# Designing a minibinder for an HTH LytTR-type domain

The target is an HTH LytTR-type domain-containing protein from Lactobacillales.

Target sequence: MKVTLKYDKRLARDEIGLTAREKNMAVNRIADFAIKEVFRLVAQKDGEQVLVELADVQQIYATNKKVYCFANKQEYLLKERLYQLLERLPNSFVQISRSEIIQLRYVERFIFTRNGIIEIIFKDGQKTSVSRRYFQKIKGALYHA

Starting binder sequence: MKRYRYQDADGNIFIVEMTSKDNELYINAYILKDGKPFKSASAVVGLGPDMLDEDDLLFLSRFALWKAGFVPFNEELKLLSVEE

This is the structural model for those sequences.
């Protein structure tokens, strides 16, 4: 299989296109790899640039004017602001406060309390909380409503 | 007890049953095959259903189906019935 790279300025800045004569196993493998590369966050760990797969991200949060993600039991520094991430993250990510986004696939359970706070327990046993107001955003993400 | 019945585009039937006990909500989700439970999963939500409105319960029923792996995220499901 021959590969030719062409650059087309009509594509969006973060967009790549794949074109093949026909569907086959080699083309499918290339497409799968490209999809995985597109679904990554550029992060920093110990001063080094690393790529973090979105599927591995449990939480994204802002603290002390920096934005971090928690993935693979580790914290990584991100360069993007929360609002920029919200514009491009899949629907499985929801904002639960002004400073925190979570990925729903990592939620193990909800605990409803009498003071209007809902505790969220992740699969790894870590906890966070969400107000009733923000909980509506979680509902909307699941219903797409 | 509250019982939700859902159907997907392929005609599969899903049941979510909810029972409150001791300030906890017990959720059982299952797929029907030939009118009988085929696969099941359970979950517990803390602090009883008195703190939950009907929209919260509806959400939890859908979340239970998704969490169990019975339906994809945001799958369109037709709510056939809700029984007390």
């Amino acid at each position: 299989m021959k590969v030719t790279l062409k650059y087309d300025k009509r594509l969006a800045r973060d967009e790549i296109g794949l074109t093949a004569r026909e569907k086959n196993m080699a083309v499918n493998r290339i497409a799968d790899f490209a999809i995985k590369e597109v679904f990554r966050l550029v992060a920093q760990k110990d001063g080094e640039q690393v790529l973090v797969e979105l599927a591995d991200v449990q939480q994204i949060y802002a603290t002390n004017k920096k934005v971090y993600c928690f993935a693979n039991k580790q914290e990584y520094l991100l360069k993007e602001r929360l609002y920029q991430l919200l514009e491009r993250l899949p629907n499985s990510f929801v904002q639960i406060s002004r400073s925190e986004i979570i990925q729903l696939r990592y939620v193990e359970r909800f605990i409803f309390t009498r003071n209007g706070i809902i505790e969220i327990i992740f699969k790894d046993g870590q906890k966070t909380s969400v107000s009733r107001r923000y909980f509506q955003k979680i509902k909307g993400a699941l219903y797409h409503a | 007890m509250k019982r939700y019945r859902y159907q997907d585009a392929d005609g599969n039937i899903f049941i979510v049953e909810m029972t409150s006990k001791d300030n906890e909500l017990y959720i059982n989700a299952y797929i029907l095959k030939d009118g009988k439970p085929f696969k099941s999963a359970s979950a517990v939500v803390g602090l009883g259903p008195d703190m939950l409105d009907e929209d919260d319960l509806l959400f939890l029923s859908r979340f239970a189906l998704w969490k169990a792996g019975f339906v994809p995220f945001n799958e369109e499901l037709k709510l056939l019935s809700v029984e007390e």

All structures and binding effects described here are predicted by computer, not measured at the bench.

## The binder's helix and the adjoining strand

Problem 1. With the starting binder as the baseline, what does Val45→Met + Leu47→Ile + Phe59→Lys do?

Solution. Predicted binding is far weaker, and the variant has no reliable pose. In the baseline, the binder's strand residues Val45 and Leu47 only graze the target, while its helix residue Phe59 nestles among the target's Phe110, Phe135, Ile138, Lys139 and Leu142. A charge in that largely nonpolar pocket is a likely cause, though this trial cannot separate the mutations.

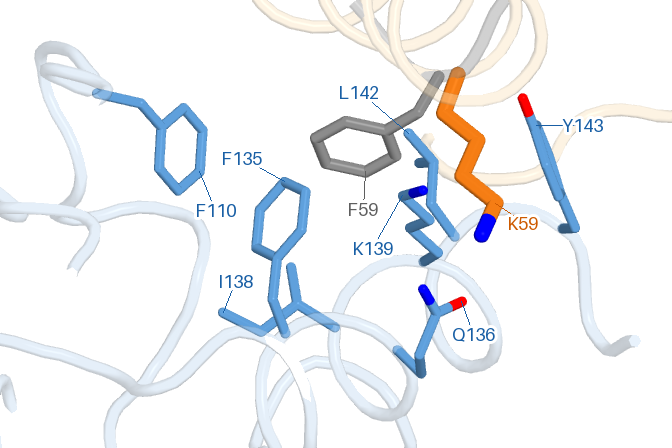
Phe59→Lys laid onto the baseline's pose near target Phe110, Phe135 and Leu142, with the old side chain gray, the new one orange and target residues blue. Only one of the repeated predictions is pictured each time, with dashes for its possible hydrogen bonds; the discussion ignores those that don't recur across predictions.

Problem 2. What if the only mutation is Phe59→Ile?

Solution. This is expected to be a far weaker binder, with no dependable pose. Isoleucine is hydrophobic, but shorter and branched, so it probably cannot fill the pocket as the flat ring does.

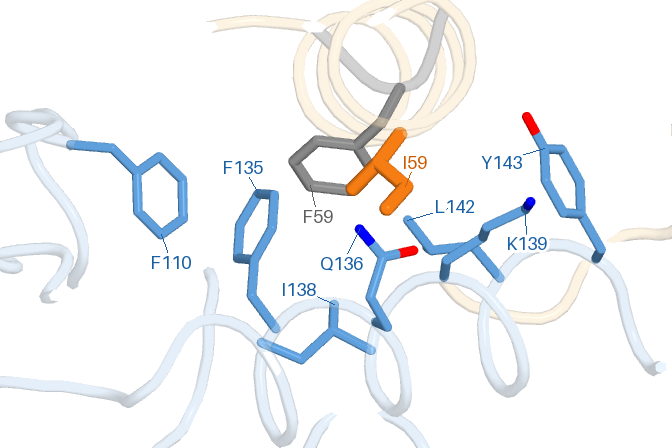
Phe59→Ile with target Phe110, Phe135, Ile138 and Leu142.

Problem 3. How does Phe59→Leu + Leu60→Thr fare?

Solution. Predicted binding is much weaker, and the placement is uncertain. Besides removing the ring, this trial makes binder position 60, which leans on target Phe112, smaller and more polar. Either change could matter.

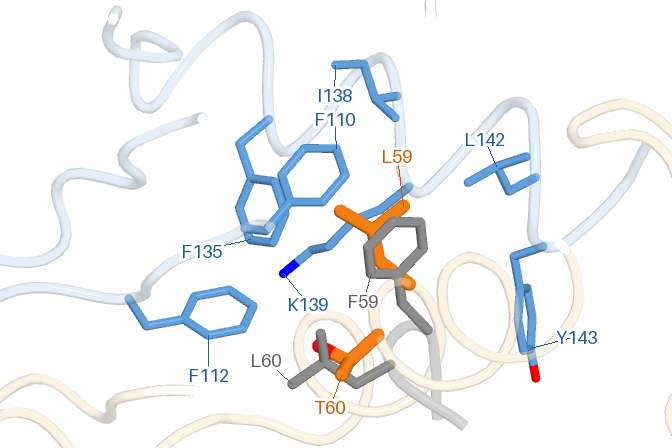
Phe59→Leu + Leu60→Thr with target Phe110, Phe112 and Phe135.

Problem 4. What about Phe59→Tyr?

Solution. The variant is expected to be a much weaker binder, and no convincing pose emerges. The ring remains, so the pocket may lack room or a hydrogen-bond partner for the added hydroxyl.

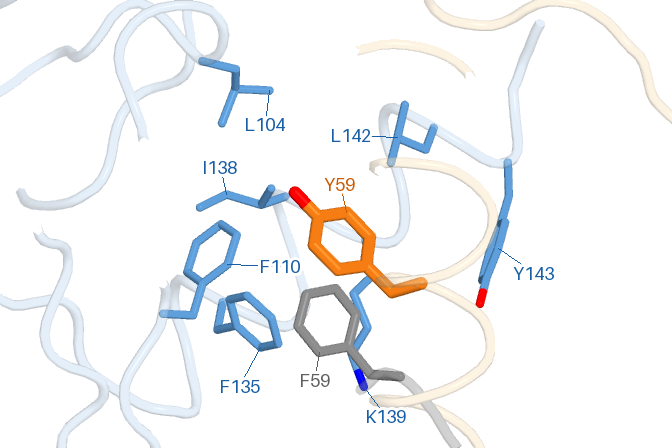
Phe59→Tyr with target Leu104, Phe110, Ile138 and Leu142.

Problem 5. Farther along the helix, what does Lys67→Tyr do?

Solution. Predicted binding is far weaker, without a trustworthy pose. The binder's Lys67 hydrogen-bonds to the backbone of target Val107 and forms a salt bridge with target Glu108, despite the like charge of target Lys123 nearby. Tyrosine probably cannot replace that flexible, charged reach.

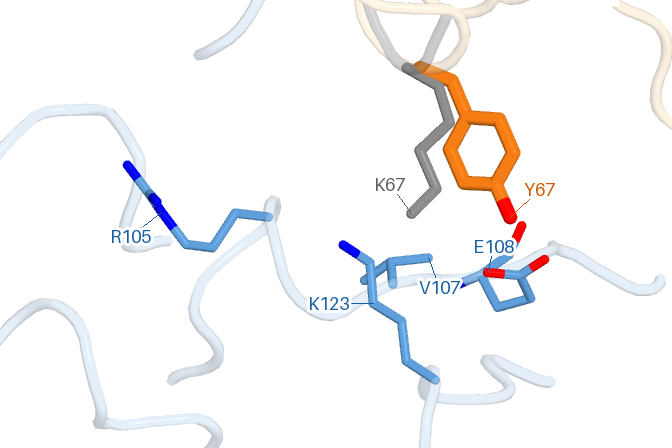
Lys67→Tyr laid onto the baseline's pose near target Val107, Glu108 and Lys123.

Problem 6. What follows from Phe63→Leu?

Solution. A much weaker binder is expected, its position unresolved. The binder's Phe63, one turn from Phe59, rests against the target's Val107, Phe110 and Leu142. Leucine may cover too little of this nonpolar surface.

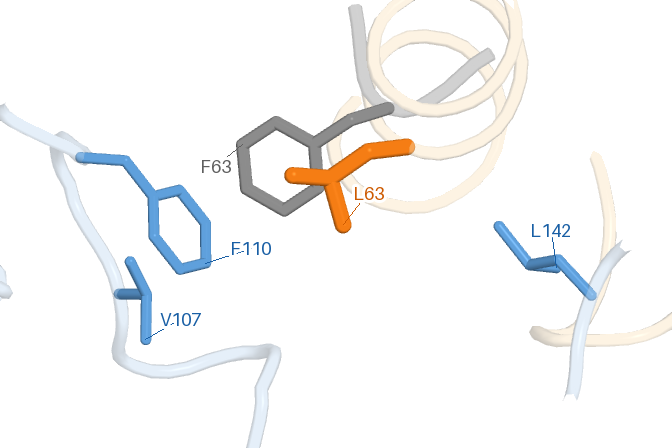
Phe63→Leu with target Val107, Phe110 and Leu142.

Problem 7. How does the helix respond to Asp56→Tyr + Phe59→Tyr + Arg62→Phe?

Solution. Predicted binding is far weaker, with no settled pose. The mutations remove the charge that pairs binder Asp56 with target Arg132 and Lys139, and replace Arg62, which lies against target Leu142 and Tyr143. Since Phe59→Tyr alone gives a similar result, we learn little about the other two.

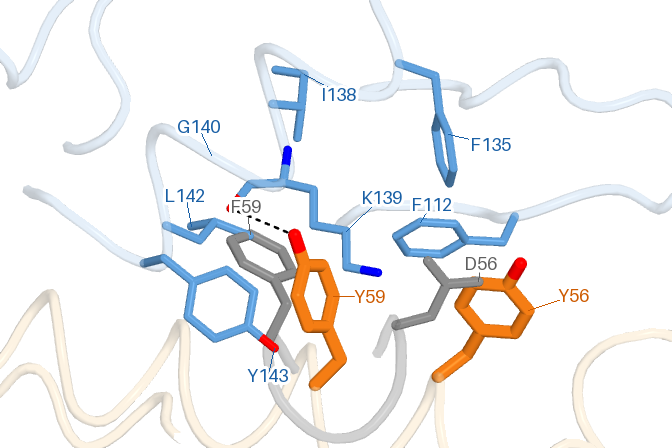
Phe59→Tyr and Asp56→Tyr with target Phe112, Phe135, Lys139 and Leu142.

Problem 8. What happens with Gly46→Asp + Asp55→Pro + Arg62→Lys?

Solution. This is expected to be a far weaker binder, and its pose is unreliable. Aspartate could crowd the spot where binder Gly46 skims target residues 110 to 112. Proline gives up binder Asp55's salt bridge to target Lys139 and may disturb the helix. No single mutation can be blamed.

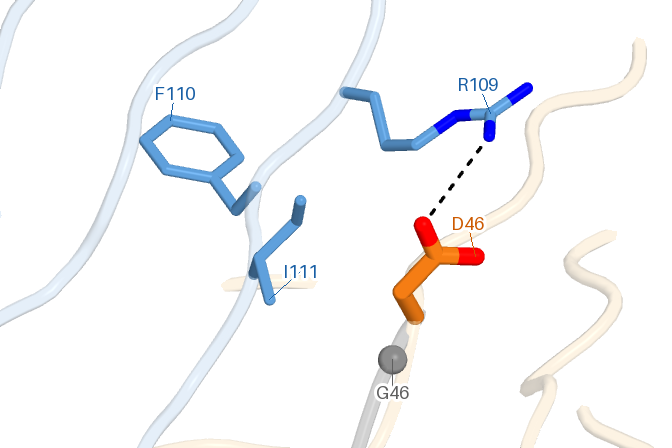
Gly46→Asp with target Arg109, Phe110 and Ile111.

Problem 9. And Phe59→Glu?

Solution. Predicted binding is much weaker, with no credible pose. Although target Lys139 is close, burying a carboxylate among nonpolar side chains is probably too costly.

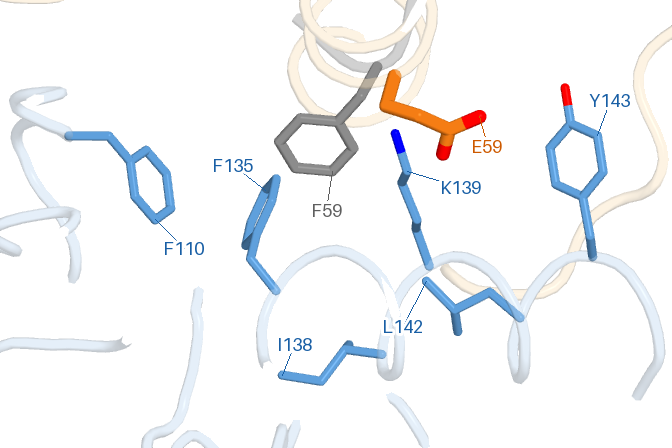
Phe59→Glu with target Phe110, Phe135, Lys139 and Leu142.

Problem 10. What does Leu47→Glu + Arg62→His do?

Solution. Predicted binding is stronger, and this variant becomes the baseline. Where Leu47 only brushed target Phe112, the binder's Glu47 forms a salt bridge with target Arg109, lies against Ile111, and makes backbone hydrogen bonds with the target's Phe110 and Phe112. Binder His62 keeps arginine's contacts with target Leu142 and Tyr143. The new strand pairing plausibly explains the gain, though neither mutation is tested alone.

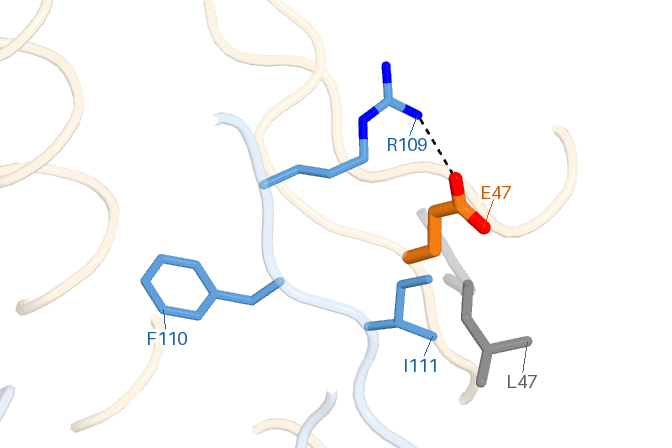
Leu47→Glu, with the old binder laid onto the new pose, beside target Arg109, Phe110 and Ile111.

## The loops and the helix's C-terminal end

Problem 11. How does Gly48→Phe + Asp53→Glu + Phe63→Tyr compare with this baseline?

Solution. It is expected to be a weaker binder, despite new contacts. The binder's Phe48 spreads over target residues 112 to 114, Tyr63 trades packing against target Val107 for a hydrogen bond to its backbone, and Glu53 stays peripheral. Binder Met51 loses its backbone hydrogen bond to target Arg132. These contacts do not clearly explain the decline.

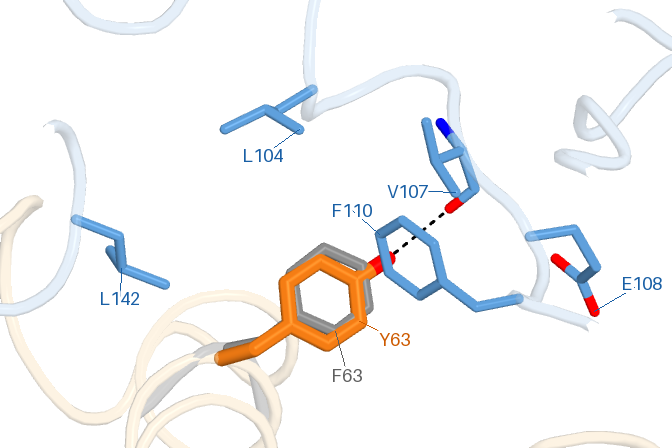
Phe63→Tyr with target Val107, Phe110 and Leu142.

Problem 12. What is the effect of Lys67→Asn?

Solution. Predicted binding is weaker. In this baseline, binder Lys67 hydrogen-bonds to the backbone of target Arg105 and Val107, and asparagine keeps neither bond. Together with the tyrosine trial, this suggests that the position needs a long, flexible donor.

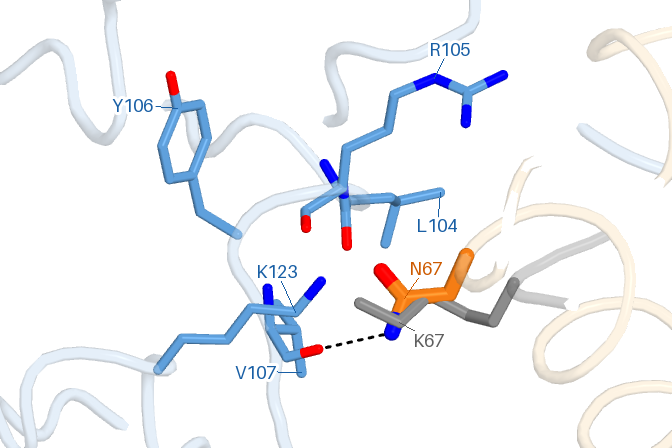
Lys67→Asn with target Arg105, Val107 and Lys123.

Problem 13. What do the loop mutations Gly48→Asn + Met51→Leu + Asn74→Gly bring?

Solution. A stronger binder is expected, and all three carry into the new baseline. The binder's Asn48 adds a hydrogen bond to the backbone of target Phe112. Its Leu51 keeps methionine's packing against target residues 112 to 114 but loses the backbone bond to Arg132, while position 74 still makes only light contact. The added bond may help, but the credit belongs to the set.

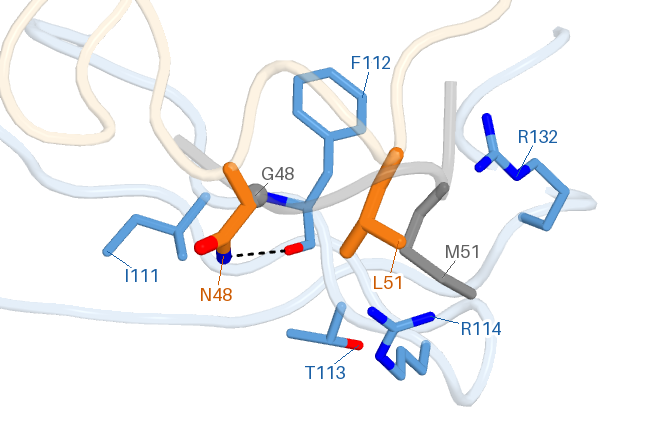
Met51→Leu and Gly48→Asn with target Phe112, Thr113, Arg114 and Arg132.

Problem 14. In the loop before the helix, what does Leu52→Ala do?

Solution. Predicted binding is stronger, so alanine joins the baseline. Both side chains touch target Phe112, and binder Phe63 loses contact with target Leu142, so the contacts offer no obvious reason. Perhaps a smaller residue lets the loop settle more easily.

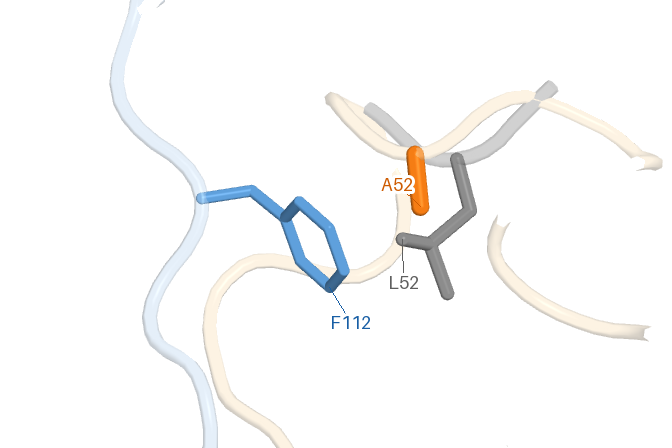
Leu52→Ala beside target Phe112.

## Charged positions across the binder

Problem 15. What comes of Glu24→Met + Asp56→Asn + Leu58→Glu?

Solution. Predicted binding is about the same, and the baseline stays. The binder's strand residue 24 swaps a salt bridge with target Arg109 for packing against it. Binder Asn56 still touches target Phe112 but lacks the salt bridges to Arg132 and Lys139, and position 58 remains marginal. Either those bridges contribute little or other changes, such as binder Phe59's new packing against target Tyr143, offset their loss.

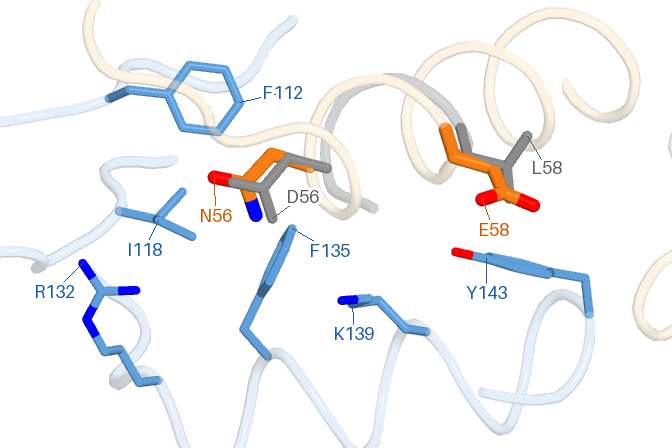
Asp56→Asn and Leu58→Glu with target Phe112, Arg132, Lys139 and Tyr143.

Problem 16. What does Asp10→Asn do?

Solution. The variant is expected to bind about as well, and the baseline is kept. Neither side chain at this binder loop position makes lasting contact with the target, which probably explains the indifference.

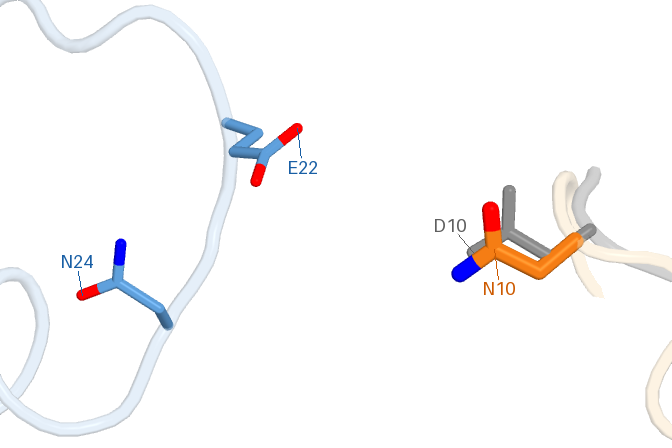
Asp10→Asn with target Glu22 and Asn24.

## The helix face and the loop leading into it

Problem 17. How does Phe59→Ile fare on the present baseline?

Solution. Predicted binding is far weaker. This time there is a pose to inspect: binder Ile59 touches the target's Phe135, Gln136 and Lys139, but no longer Phe110, Ile138 or Leu142. Binder Asp56 loses its salt bridge to target Lys139, and binder Lys67 its bond to target Val107. Isoleucine seems to sit at the pocket's rim, unsettling the rest of the helix.

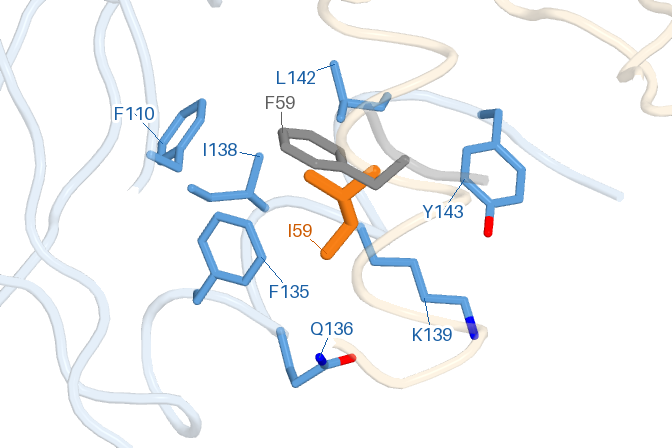
Phe59→Ile with target Phe110, Phe135, Gln136, Lys139 and Leu142.

Problem 18. What happens with Ala52→Tyr?

Solution. This is expected to be a weaker binder. Its Tyr52 still touches target Phe112 and gains a hydrogen bond to the backbone of target Phe110, but binder Glu47 loses its backbone bonds to both. The ring appears to compete with the strand pairing, which fits alanine also outdoing leucine here.

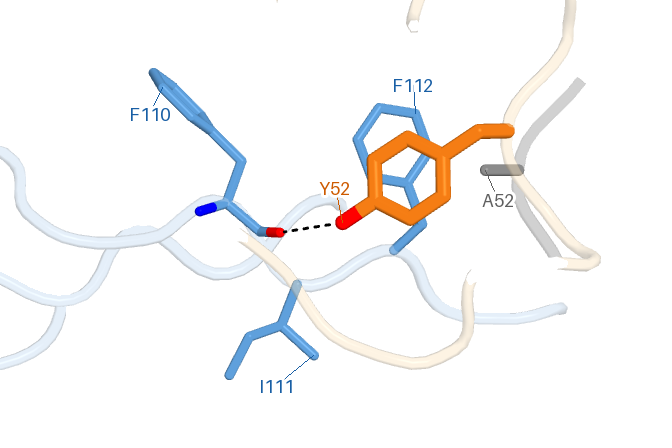
Ala52→Tyr with target Phe110, Ile111 and Phe112.

Problem 19. What does Asp56→Trp + Phe63→Trp + Lys67→Phe do?

Solution. Predicted binding is much weaker. The binder's Trp56 exchanges salt bridges for packing against target Phe110, Ile118 and Phe135, Trp63 reaches target Leu104, and Phe67 lies against target Lys123 without lysine's backbone bond. Meanwhile binder Phe59 loses contact with target Phe135 and Lys139. The bulky rings may displace it, though their separate effects are unknown.

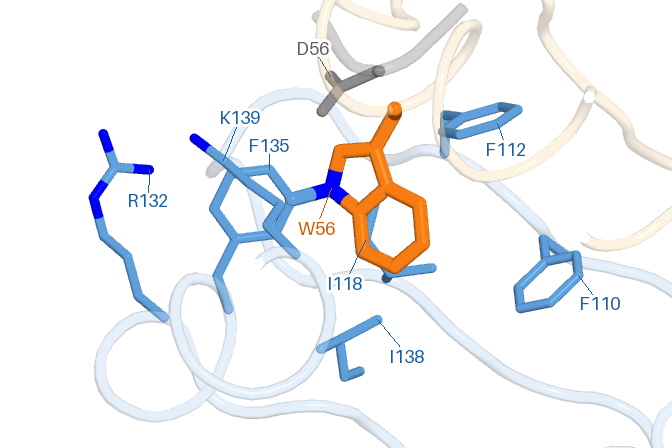
Asp56→Trp with target Phe110, Phe112, Ile118 and Phe135.

## The whole interface

The best design is the baseline from trial 14, carrying Leu47→Glu + Gly48→Asn + Met51→Leu + Leu52→Ala + Arg62→His + Asn74→Gly. It is expected to be a far stronger binder than the starting design, and its interface is predicted with confidence.

Final binder sequence: MKRYRYQDADGNIFIVEMTSKDNELYINAYILKDGKPFKSASAVVGENPDLADEDDLLFLSHFALWKAGFVPFGEELKLLSVEE

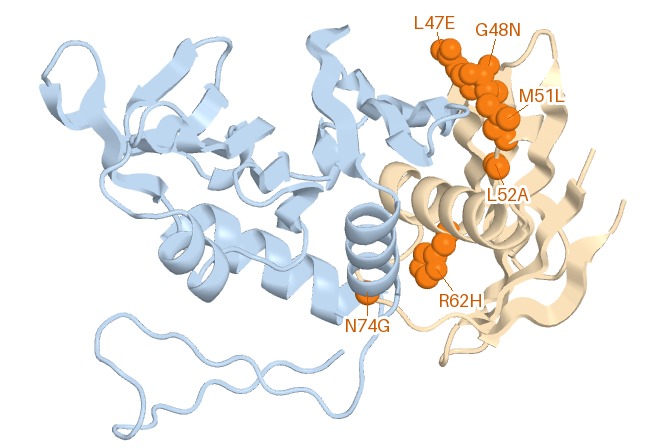
The final complex, with the target pale blue, the binder pale orange and side chains that differ from the start as orange spheres.

What does this target want? The predictions favor a binder helix with phenylalanine at 59, filling the pocket around target Phe110, Phe135, Ile138 and Leu142, and another at 63, over target Val107 and Phe110. Binder position 67 does best as lysine, reaching the target's backbone. The binder's Trp66 and Phe73 extend the packing toward target Leu104 and Leu142, although neither is tested.

Beside the helix, the predictions favor a binder strand paired with the backbone of target Phe110 and Phe112. The best design has Glu47 facing target Arg109 and Asn48 as a hydrogen-bond partner, each introduced alongside other mutations, and it benefits from a small side chain at 52. Binder Asp56's salt bridges appear more negotiable.

The predictions argue against aliphatic, charged or hydroxyl-bearing replacements for binder Phe59, a smaller residue at 63, a short or aromatic one at 67, and bulk at 52. Extra contacts are a poor bargain when they disturb the pocket or the strand pairing.